# Designing an antibody Fv against an Exiguobacterium DUF4375 protein

The target is a DUF4375 domain-containing protein from Exiguobacterium: MKKMKVGELRTELKQFDQNELIELIVGLYKQHADVKVTLNRYFMEGFEGEEMVRLCKKIVKLTEGKASYFANFNLLREGAAIVKEAERFKDKLLTERVRIFYLTHFAGYVANVGQMLERQAPRELEVFFNHFEKVMELIQQDPGLLLPIEDEVGDMLEELPLEQKEDIIAFWEHQNEWARQQLGI

The starting Fv, numbered sequentially along each chain, is: VH: QVQLEQSGAEVKKPGSSVKVSCKASGPPSYEPYISWVRQAPGQGLEWMGRINTLSGKANYAQKFQGRVTFTADKSTATSYMELRSLKSEDTAVYYCARKGGGYSSVGFGVWGLGTTVTVSS VL: DIVMTQSPLSLPVIPGEPASISCRSSQSLVSSSRSNNLDWYLQKPGQSPQLLIYLVSNRASGVPDRFSGSGSGTDFTLTISRVEAEDVGVYYCLQSFDRPRRTFGGGTKLEIK

Predicted structure:
């Protein structure tokens, strides 16, 4: 099945009047989540900020007013989906702020499960590290991301309720130094 | 455009408390931290501390630890600074401030206009 | 808390001439990964402070290139290559190496002679 080249598509679109182009774009908006995000970002000032706040509120809601076990269970099962929802915006800063907010709450879950089992929570700890590694990978791809998120990561690490805390802090500080060298600062 | 709108001037007696508000108007921002900075008449700027408006966690400068409380209300996009046991030395203009958007700055790029608090008997 | 000491406290300048403002930290920060977390602010008469320089040497948006910053370790300098009348005000450095805490310098008042 042949696909149109961009130039051929442009030629076809030039034959539409303004109302026909509006209708085409509206149709794409209705059909595709990525188009919805793109157009809302373009036309709604502050759209990403509103969405970040909404997603962080959803994370809080998973734990708010619930017994510790149920609250923590919701973070394991549903919290990652909220971070994945943030990824749809294709906005690295938005995504990582939501992820760091999630990690802060999820670390409490890991500690609570470990306390309940009176030993480590290896599956839960693995999920935590997988998300933390994604933060590190994104900084490696885009060192500039370090600067706007540094405070949030620092706040999370200082009060991290995990016995691996010192190792995680050491790794973060090494990453911070590396990223600053890449930025020439 | 994001602006930080602060509550109006206050006159207080020694020993009382004051609560200054800081409301983000215009489009919401990703930046979660609001800092509070004060300036006594004829004096320099003094960082009081900050709050993460998403988590509610606050950090205070040592000088203010125990006397100041920061809070935030996400539903109204408003942050508050409450300073207790006021003394005449607390007469100052109180600013809220935050980082600018995006990757471009880690400094305080957005400031409120300030709230004058006068402590006198 | 880290103390930031600015000098001079007052700096009268003839328009068109250069000016230099110093900021020194009370602690050595050479080994800190955040040692470059130093900003400069200008507060014009009757206004809120405004950001001029971040991360030692980076100009904020809209700041003229006559403003430059330099320094490392404990010693930092703001330089204005040619002072203009609109540059009048009080200049402050701000450290954020000691996360989460921040400390302003005492200020330097720039005046036109």
């Amino acid at each position: 099945m042949k696909k149109m080249k961009v130039g051929e598509l442009r030629t076809e679109l030039k034959q539409f009047d303004q109302n026909e182009l509006i209708e085409l774009i509206v149709g794409l908006y209705k059909q595709h989540a990525d188009v919805k995000v793109t157009l809302n970002r373009y036309f709604m000032e502050g759209f990403e900020g509103e969405e970040m706040v909404r997603l962080c509120k959803k994370i809080v809601k998973l734990t708010e007013g619930k017994a510790s076990y149920f609250a923590n269970f919701n973070l394991l099962r549903e919290g990652a989906a909220i971070v994945k929802e943030a990824e749809r915006f294709k906005d690295k800063l938005l995504t990582e702020r939501v992820r760091i907010f999630y990690l802060t709450h999820f670390a409490g879950y890991v500690a609570n499960v470990g306390q309940m089992l009176e030993r480590q929570a290896p599956r839960e700890l693995e999920v935590f590290f997988n998300h933390f590694e994604k933060v590190m990978e994104l900084i490696q791809q885009d060192p500039g991301l370090l600067l706007p998120i540094e405070d949030e990561v620092g706040d999370m690490l200082e009060e991290l309720p995990l016995e691996q805390k010192e190792d995680i802090i050491a790794f973060w500080e090494h990453q911070n130094e590396w990223a600053r060298q890449q930025l020439g600062i | 455009q994001v602006q930080l709108e602060q509550s109006g001037a206050e006159v207080k007696k020694p020993g009382s408390s004051v609560k200054v508000s800081c409301k983000a108007s215009g489009p919401p921002s990703y930046e979660p931290y609001i800092s509070w900075v004060r300036q006594a008449p004829g004096q320099g700027l003094e960082w009081m501390g900050r709050i993460n408006t998403l988590s509610g966690k606050a950090n205070y400068a040592q000088k203010f630890q125990g006397r100041v409380t920061f809070t935030a209300d996400k539903s109204t996009a408003t942050s508050y600074m409450e300073l207790r046991s006021l003394k005449s030395e607390d007469t100052a203009v109180y600013y809220c401030a935050r980082k600018g958007g995006g990757y471009s700055s880690v400094g305080f790029g957005v400031w409120g206009l300030g709230t004058t608090v006068t402590v006198s008997s | 808390d880290i103390v930031m000491t600015q000098s001079p406290l007052s700096l009268p300048v003839i328009p068109g001439e250069p000016a230099s403002i110093s900021c020194r930290s009370s602690q050595s920060l050479v080994s800190s990964s955040r040692s470059n977390n130093l900003d400069w602010y200008l507060q014009k008469p009757g206004q809120s402070p405004q950001l001029l320089i971040y991360l030692v040497s980076n100009r904020a948006s809209g700041v003229p290139d006559r403003f430059s910053g330099s320094g490392s370790g404990t010693d930092f300098t703001l330089t204005i290559s040619r002072v203009e009348a609109e540059d009048v005000g009080v200049y402050y450095c701000l450290q954020s190496f000691d996360r989460p805490r921040r400390t302003f310098g005492g200020g330097t008042k720039l005046e036109i002679k």

All structures and binding effects described here are computed, not measured.

## The heavy-chain loops and light CDR-L1

What happens when the starting design, our first template, receives heavy P32N, K57T and V106Y? The candidate ranks worse. Heavy P32 lies against target R97 and E152, which asparagine only grazes. Threonine cannot keep heavy K57's salt bridge to target E159, while tyrosine merely preserves valine's contact with target L147. The lost packing and charge pairing may both contribute.

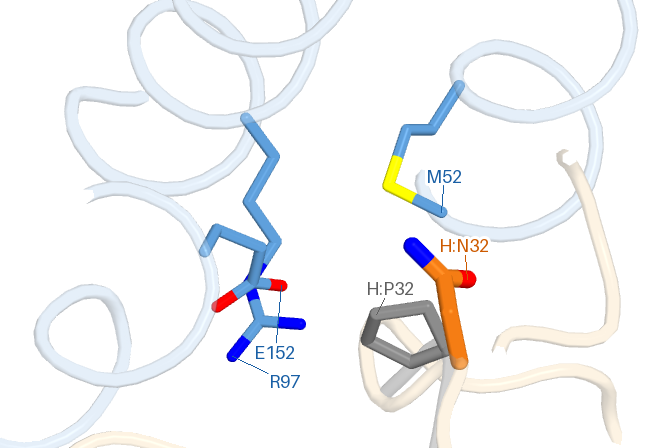
Heavy P32N beside target M52, R97 and E152, with the old side chain gray, the new one orange and the target blue. Dashes in these pictures mark polar contacts in a single prediction; the text follows the consensus of the predictions, so the two can differ.

How do two aromatic replacements in CDR-H1, heavy P28W and Y30F, fare? Predicted affinity is about the same, although the pose shifts. Tryptophan reaches target M52, L93 and R97, near where heavy Y30 sat, and forms a backbone hydrogen bond with target G49. Phenylalanine lacks tyrosine's hydrogen bond to target D91 and settles against target M52, V53, C56, K57 and F101. This greasy packing may be offset by losses, including heavy K99's salt bridge to target D151. The template stays.

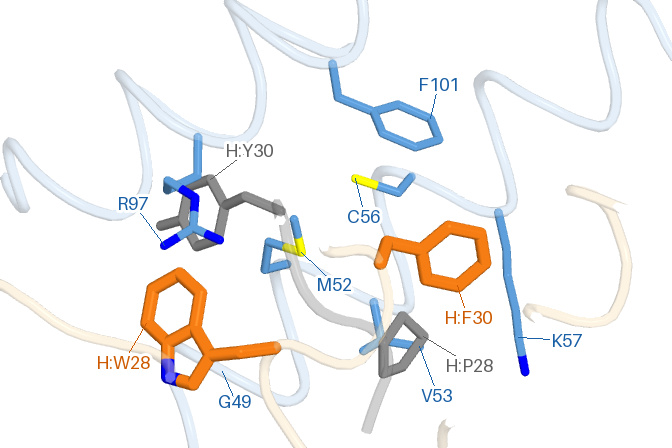
Heavy P28W and Y30F near target G49, M52, V53 and F101, with the old binder laid onto the new pose.

What if heavy P28W is paired with heavy K99E in CDR-H3? This is expected to reduce affinity greatly, and no reliable pose emerges. Glutamate removes the lysine that pairs with target D151, and tryptophan might compete for space with the retained heavy Y30, but both explanations are conjecture.

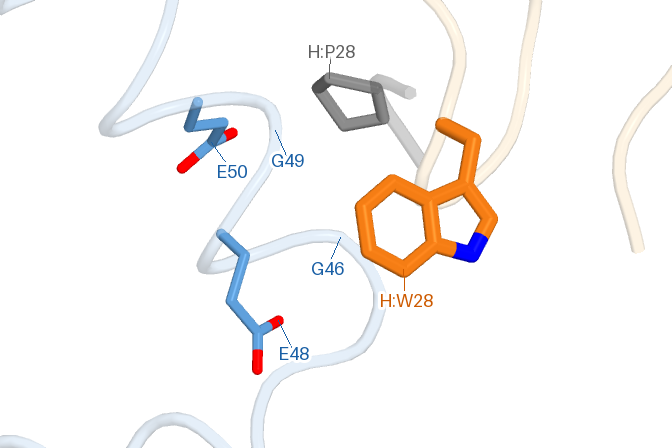
Heavy P28W near target G46, E48, G49 and E50, with the candidate laid onto the earlier pose.

And heavy Y30F with heavy Y103V? The candidate ranks far worse, and its placement is uncertain. In the template, these tyrosines hydrogen-bond to target D91 and D142, respectively. Removing both hydroxyls, without tryptophan to add packing, may leave too little to hold the pose.

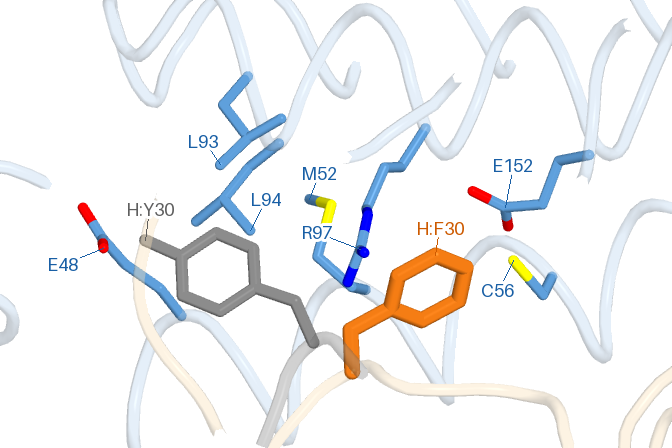
Heavy Y30F with target E48, M52, L93 and R97 among its surroundings.

Does the interface suit heavy P28H, heavy Y30R and light S33R? Together they are predicted to be harmful. The arginines form salt bridges, heavy R30 with target D91 and light R33 with target E173. However, histidine only brushes target G46, and position 30 stops packing against target E48 and L93. The new charge pairs apparently do not repay the lost surface contact.

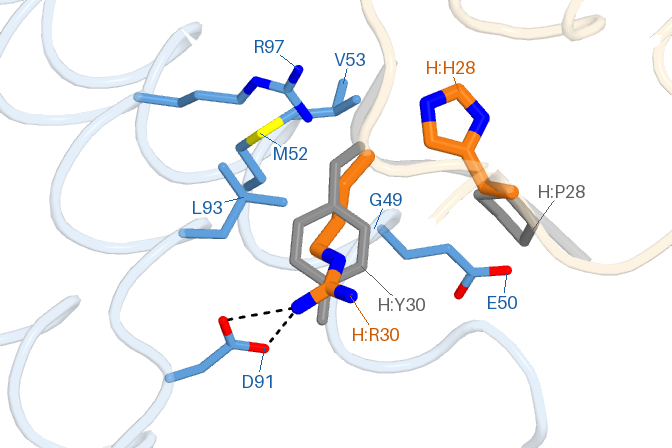
Heavy P28H and Y30R near target G49, M52, D91 and R97.

What does heavy S55L in CDR-H2 do alongside heavy P28W and Y30F? The candidate ranks better and becomes the template. The aromatic pair again takes up the shifted pose, with tryptophan also reaching target L94. Serine at 55 scarcely meets target F101, whereas leucine rests against target T104, D155 and E159. Since the pair alone makes little difference, leucine accounts for the gain in this setting, probably by covering more surface.

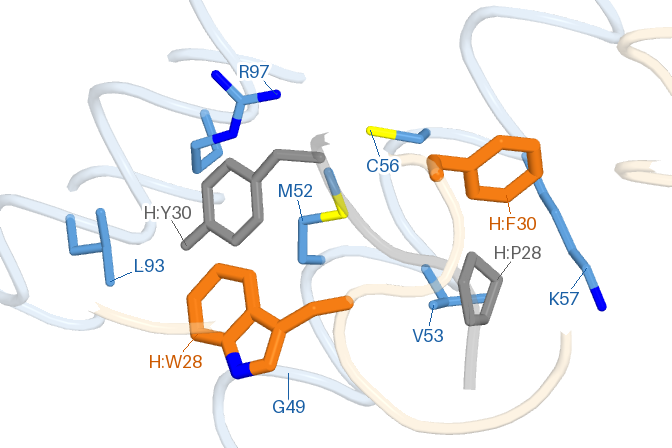
Heavy P28W and Y30F near target G49, M52, V53 and L93, with the old binder laid onto the new pose.

How does this template respond to heavy L55I, K57R and K99A? Predicted affinity is much lower. None of the new residues holds a steady contact, so leucine's packing and heavy K57's salt bridge to target E159 both vanish. Light R102 also loses target D151. Even chemically conservative replacements can accompany a broad disruption, though no single one can be blamed here.

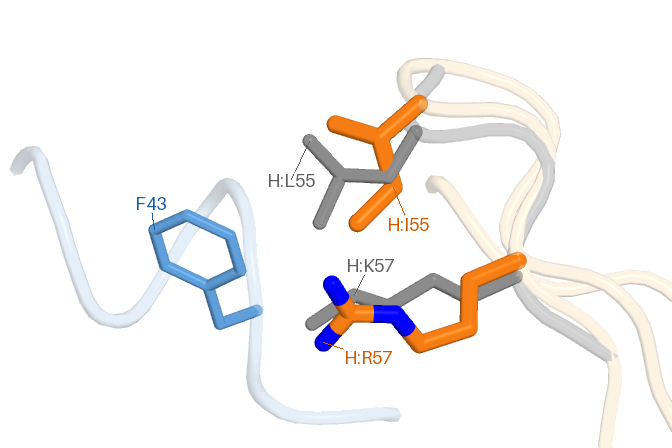
Heavy L55I and K57R with target F43, the old binder laid onto the new pose.

What about heavy P27T with light S32N? The pair ranks worse. Threonine keeps proline's contacts with target G49 and E50, and asparagine loses only a faint touch on target E177. Heavy W28 slips off target E48, but two salt bridges appear elsewhere, so the contacts explain little. Proline's rigidity may help shape the loop.

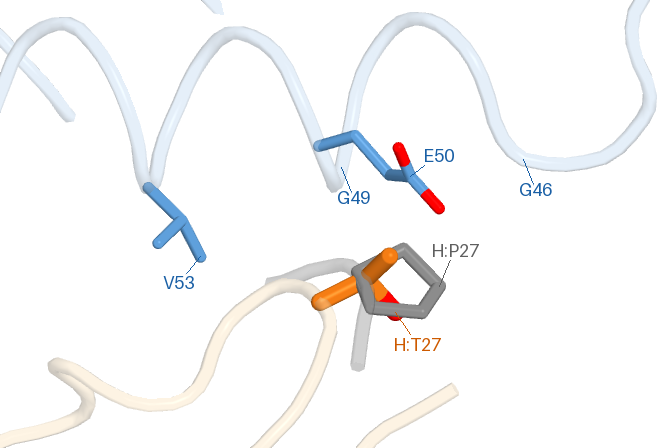
Heavy P27T beside target G46, G49, E50 and V53.

## Heavy CDR-H3 and its neighbors

What follows from two smaller side chains, heavy L54V and Y103Q? They are expected to enhance affinity, and both enter the template. Valine keeps leucine's contacts with target F101 and T104 and adds H105, perhaps fitting that helix more closely. Glutamine gives up tyrosine's hydrogen bond to target D142 and its packing on target L93, G144 and L145. Those contacts seem dispensable in this pose.

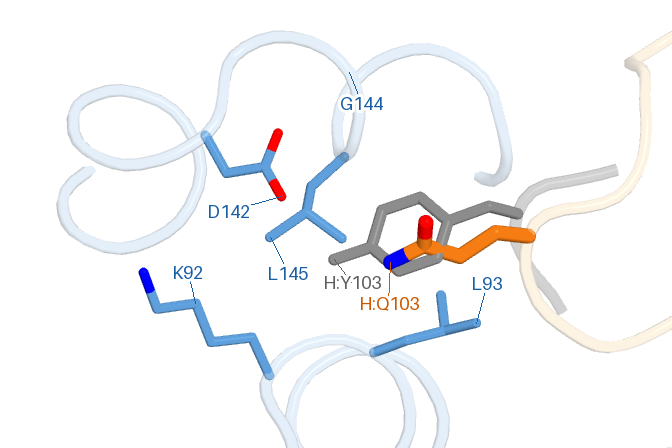
Heavy Y103Q near target K92, L93, D142, G144 and L145.

How do heavy K99E, G102V and Q103Y work together? The candidate ranks worse. Glutamate loses lysine's hydrogen bond to the backbone of target P148 and sits near the like-charged target D151. Valine adds little contact. Tyrosine hydrogen-bonds to target D91 and packs against target L93 and L94, while heavy W28 loses L93, suggesting that the two rings compete.

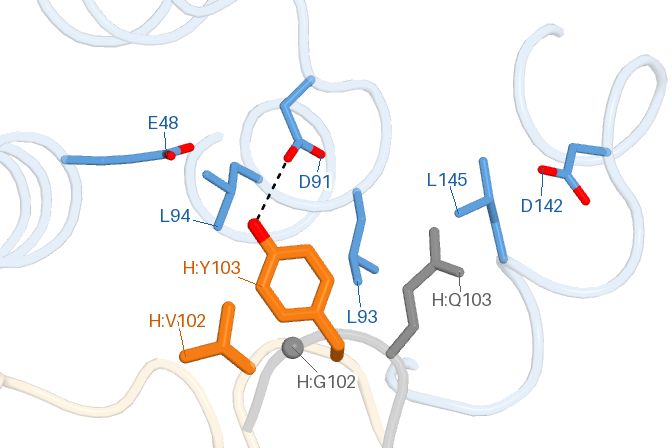
Heavy G102V and Q103Y near target D91, L93, L94 and L145.

What if heavy K99E comes with light R102K in CDR-L3? The pair is predicted to be harmless but brings no gain, so the template stays. Glutamate again lies near target D151, and lysine drops arginine's salt bridge to that residue. New hydrogen bonds from heavy Y33 and light N36 to the target backbone may compensate.

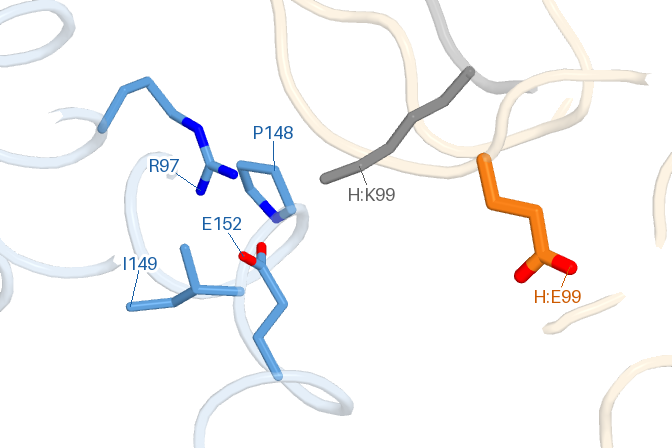
Heavy K99E near target R97, P148, I149 and E152.

Does it matter if heavy Q103Y is combined with light L29Y? The ranking hardly moves, and neither is kept. Heavy Y103 packs against target L93, heavy W28 loses target L94, and light position 29 has no steady contact either way. This hints that valine at heavy 54 matters more than glutamine at 103, although neither is tested alone.

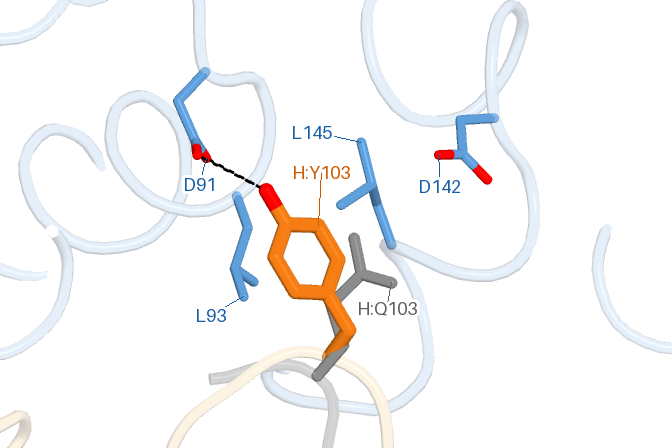
Heavy Q103Y near target D91, L93, D142 and L145.

What comes of heavy Y33G with heavy K99E? Predicted affinity is higher, making this the new template. Glycine surrenders tyrosine's packing on target D151 and E152 and its hydrogen bonds to D151 and D155. Heavy R50 switches its salt bridge from target D151 to D155, heavy N52 packs against D155, and heavy E31 no longer sits close to the like-charged target E152. Heavy E99 only skims target P148. Removing the ring may let the loops settle more comfortably against this acidic helix.

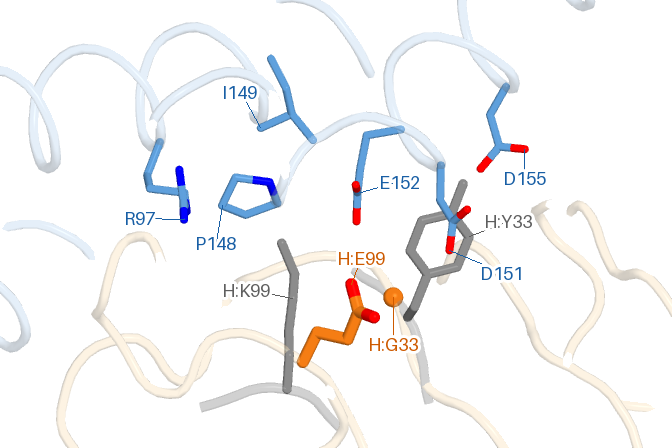
Heavy Y33G and K99E near target P148, D151, E152 and D155.

## Heavy CDR-H2, CDR-H1 and the rim

How do heavy N52H and light P100N fare? The candidate ranks far worse. Histidine still touches target D155 but lacks asparagine's hydrogen bond, and light position 100 loses a marginal contact with target D151. Farther away, heavy W28 loses its packing and backbone bond with target G49. A bulkier residue at 52, or a looser CDR-L3, could be disturbing the whole fit.

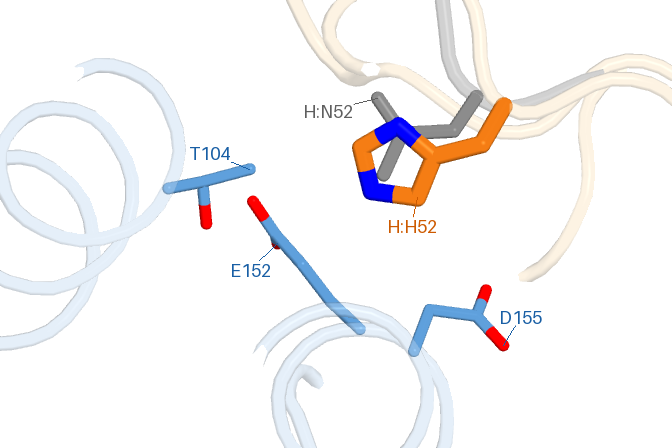
Heavy N52H beside target T104, E152 and D155.

What is the effect of heavy L55G with heavy S105D? Predicted affinity is essentially unchanged, and the template stays. Glycine gives up leucine's packing on target T104, D155 and E159, and aspartate loses serine's faint contact with target P148. The contacts do not explain this tolerance, but leucine's earlier benefit appears to depend on context.

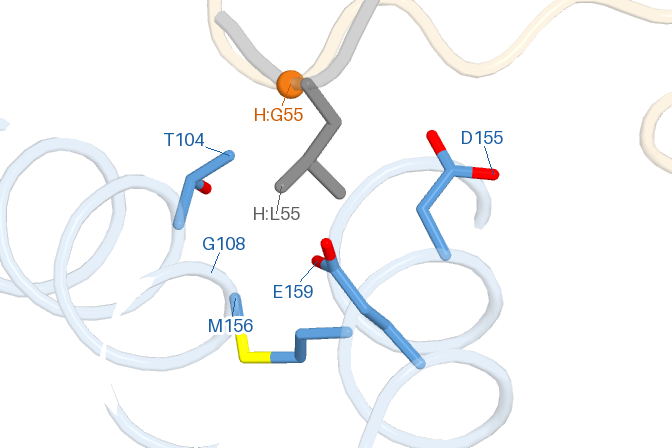
Heavy L55G near target T104, G108, D155, M156 and E159.

What about heavy W28T with light N37L? They are predicted to be very harmful. Threonine makes no steady contact where tryptophan spans target E48, G49, M52, L93, L94 and R97. Leucine touches target R180 but cannot keep asparagine's hydrogen bond. Losing the ring's broad packing is the likelier cause, though both replacements may contribute.

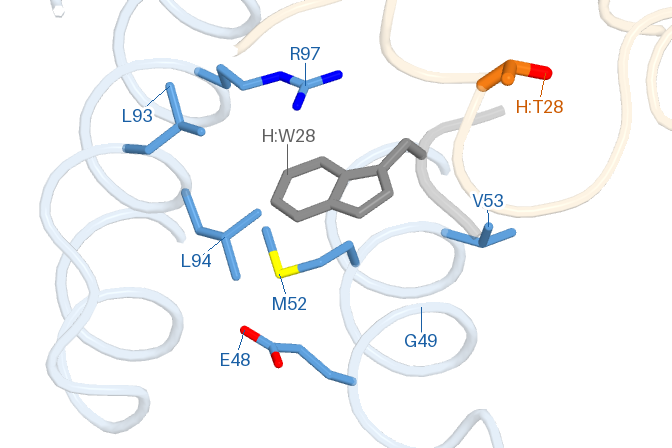
Heavy W28T near target G49, M52, L93, L94 and R97.

Do heavy S105Y and light S35E change anything? The candidate ranks about the same and is not adopted. Tyrosine, like serine, only brushes target P148, while glutamate loses a hydrogen bond to the backbone of target I185. Both positions seem peripheral enough to tolerate these changes.

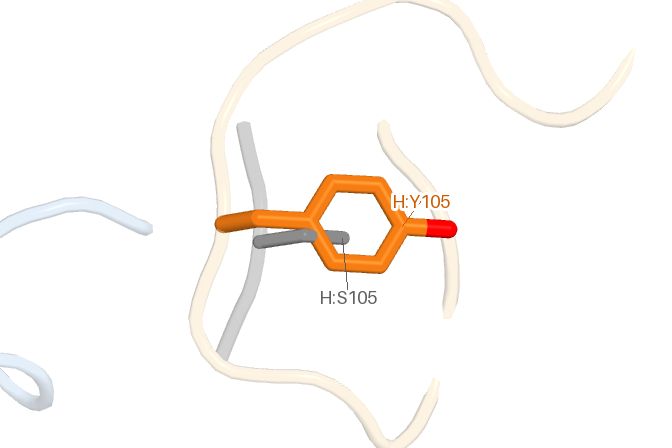
A close-up of heavy S105Y, with no target residue near enough to draw.

## What the target asks of a binder

The best design carries heavy P28W, Y30F, Y33G, L54V, S55L, K99E and Y103Q, with an unchanged light chain. It ranks far better than the start and has a confidently predicted interface: VH: QVQLEQSGAEVKKPGSSVKVSCKASGPWSFEPGISWVRQAPGQGLEWMGRINTVLGKANYAQKFQGRVTFTADKSTATSYMELRSLKSEDTAVYYCAREGGGQSSVGFGVWGLGTTVTVSS VL: DIVMTQSPLSLPVIPGEPASISCRSSQSLVSSSRSNNLDWYLQKPGQSPQLLIYLVSNRASGVPDRFSGSGSGTDFTLTISRVEAEDVGVYYCLQSFDRPRRTFGGGTKLEIK

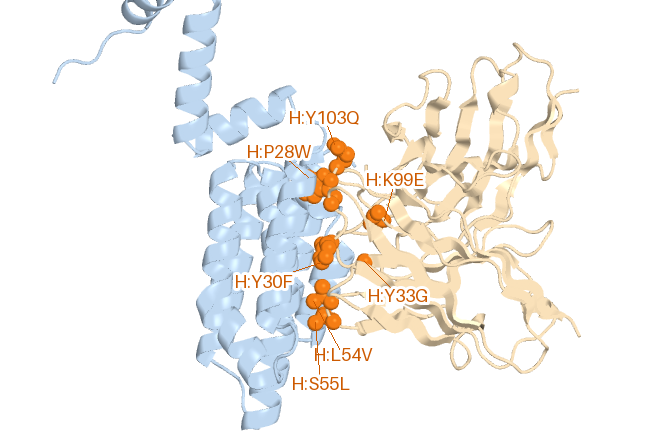
The final complex, with the target pale blue, the binder pale orange and side chains that differ from the start as orange spheres.

The predictions favor an aromatic pair on the target's hydrophobic patch: heavy W28 against target G49, M52, L93 and L94, and heavy F30 against target V53, C56 and F101. Beside them, they favor keeping proline at heavy 27 and 32 and a compact hydrophobic residue at heavy 54. Leucine at heavy 55 helps in one setting but is dispensable in another.

Along the acidic helix, the favored design offers basic and hydrogen-bonding partners: heavy R50 and N52 for target D155, heavy K57 for target E158, and light R99 and R102 for target D151. Glycine at heavy 33 leaves room there. Heavy E31 pairs with target R97, and light N37 hydrogen-bonds to target R180. Heavy 99, 103 and 105 look more permissive, depending on their neighbors.

The predictions argue against shrinking heavy W28, enlarging heavy N52, disturbing heavy 55 and 57 together, or trading aromatic packing for extra salt bridges. Each warning comes from combined replacements, so it is less certain for any one position.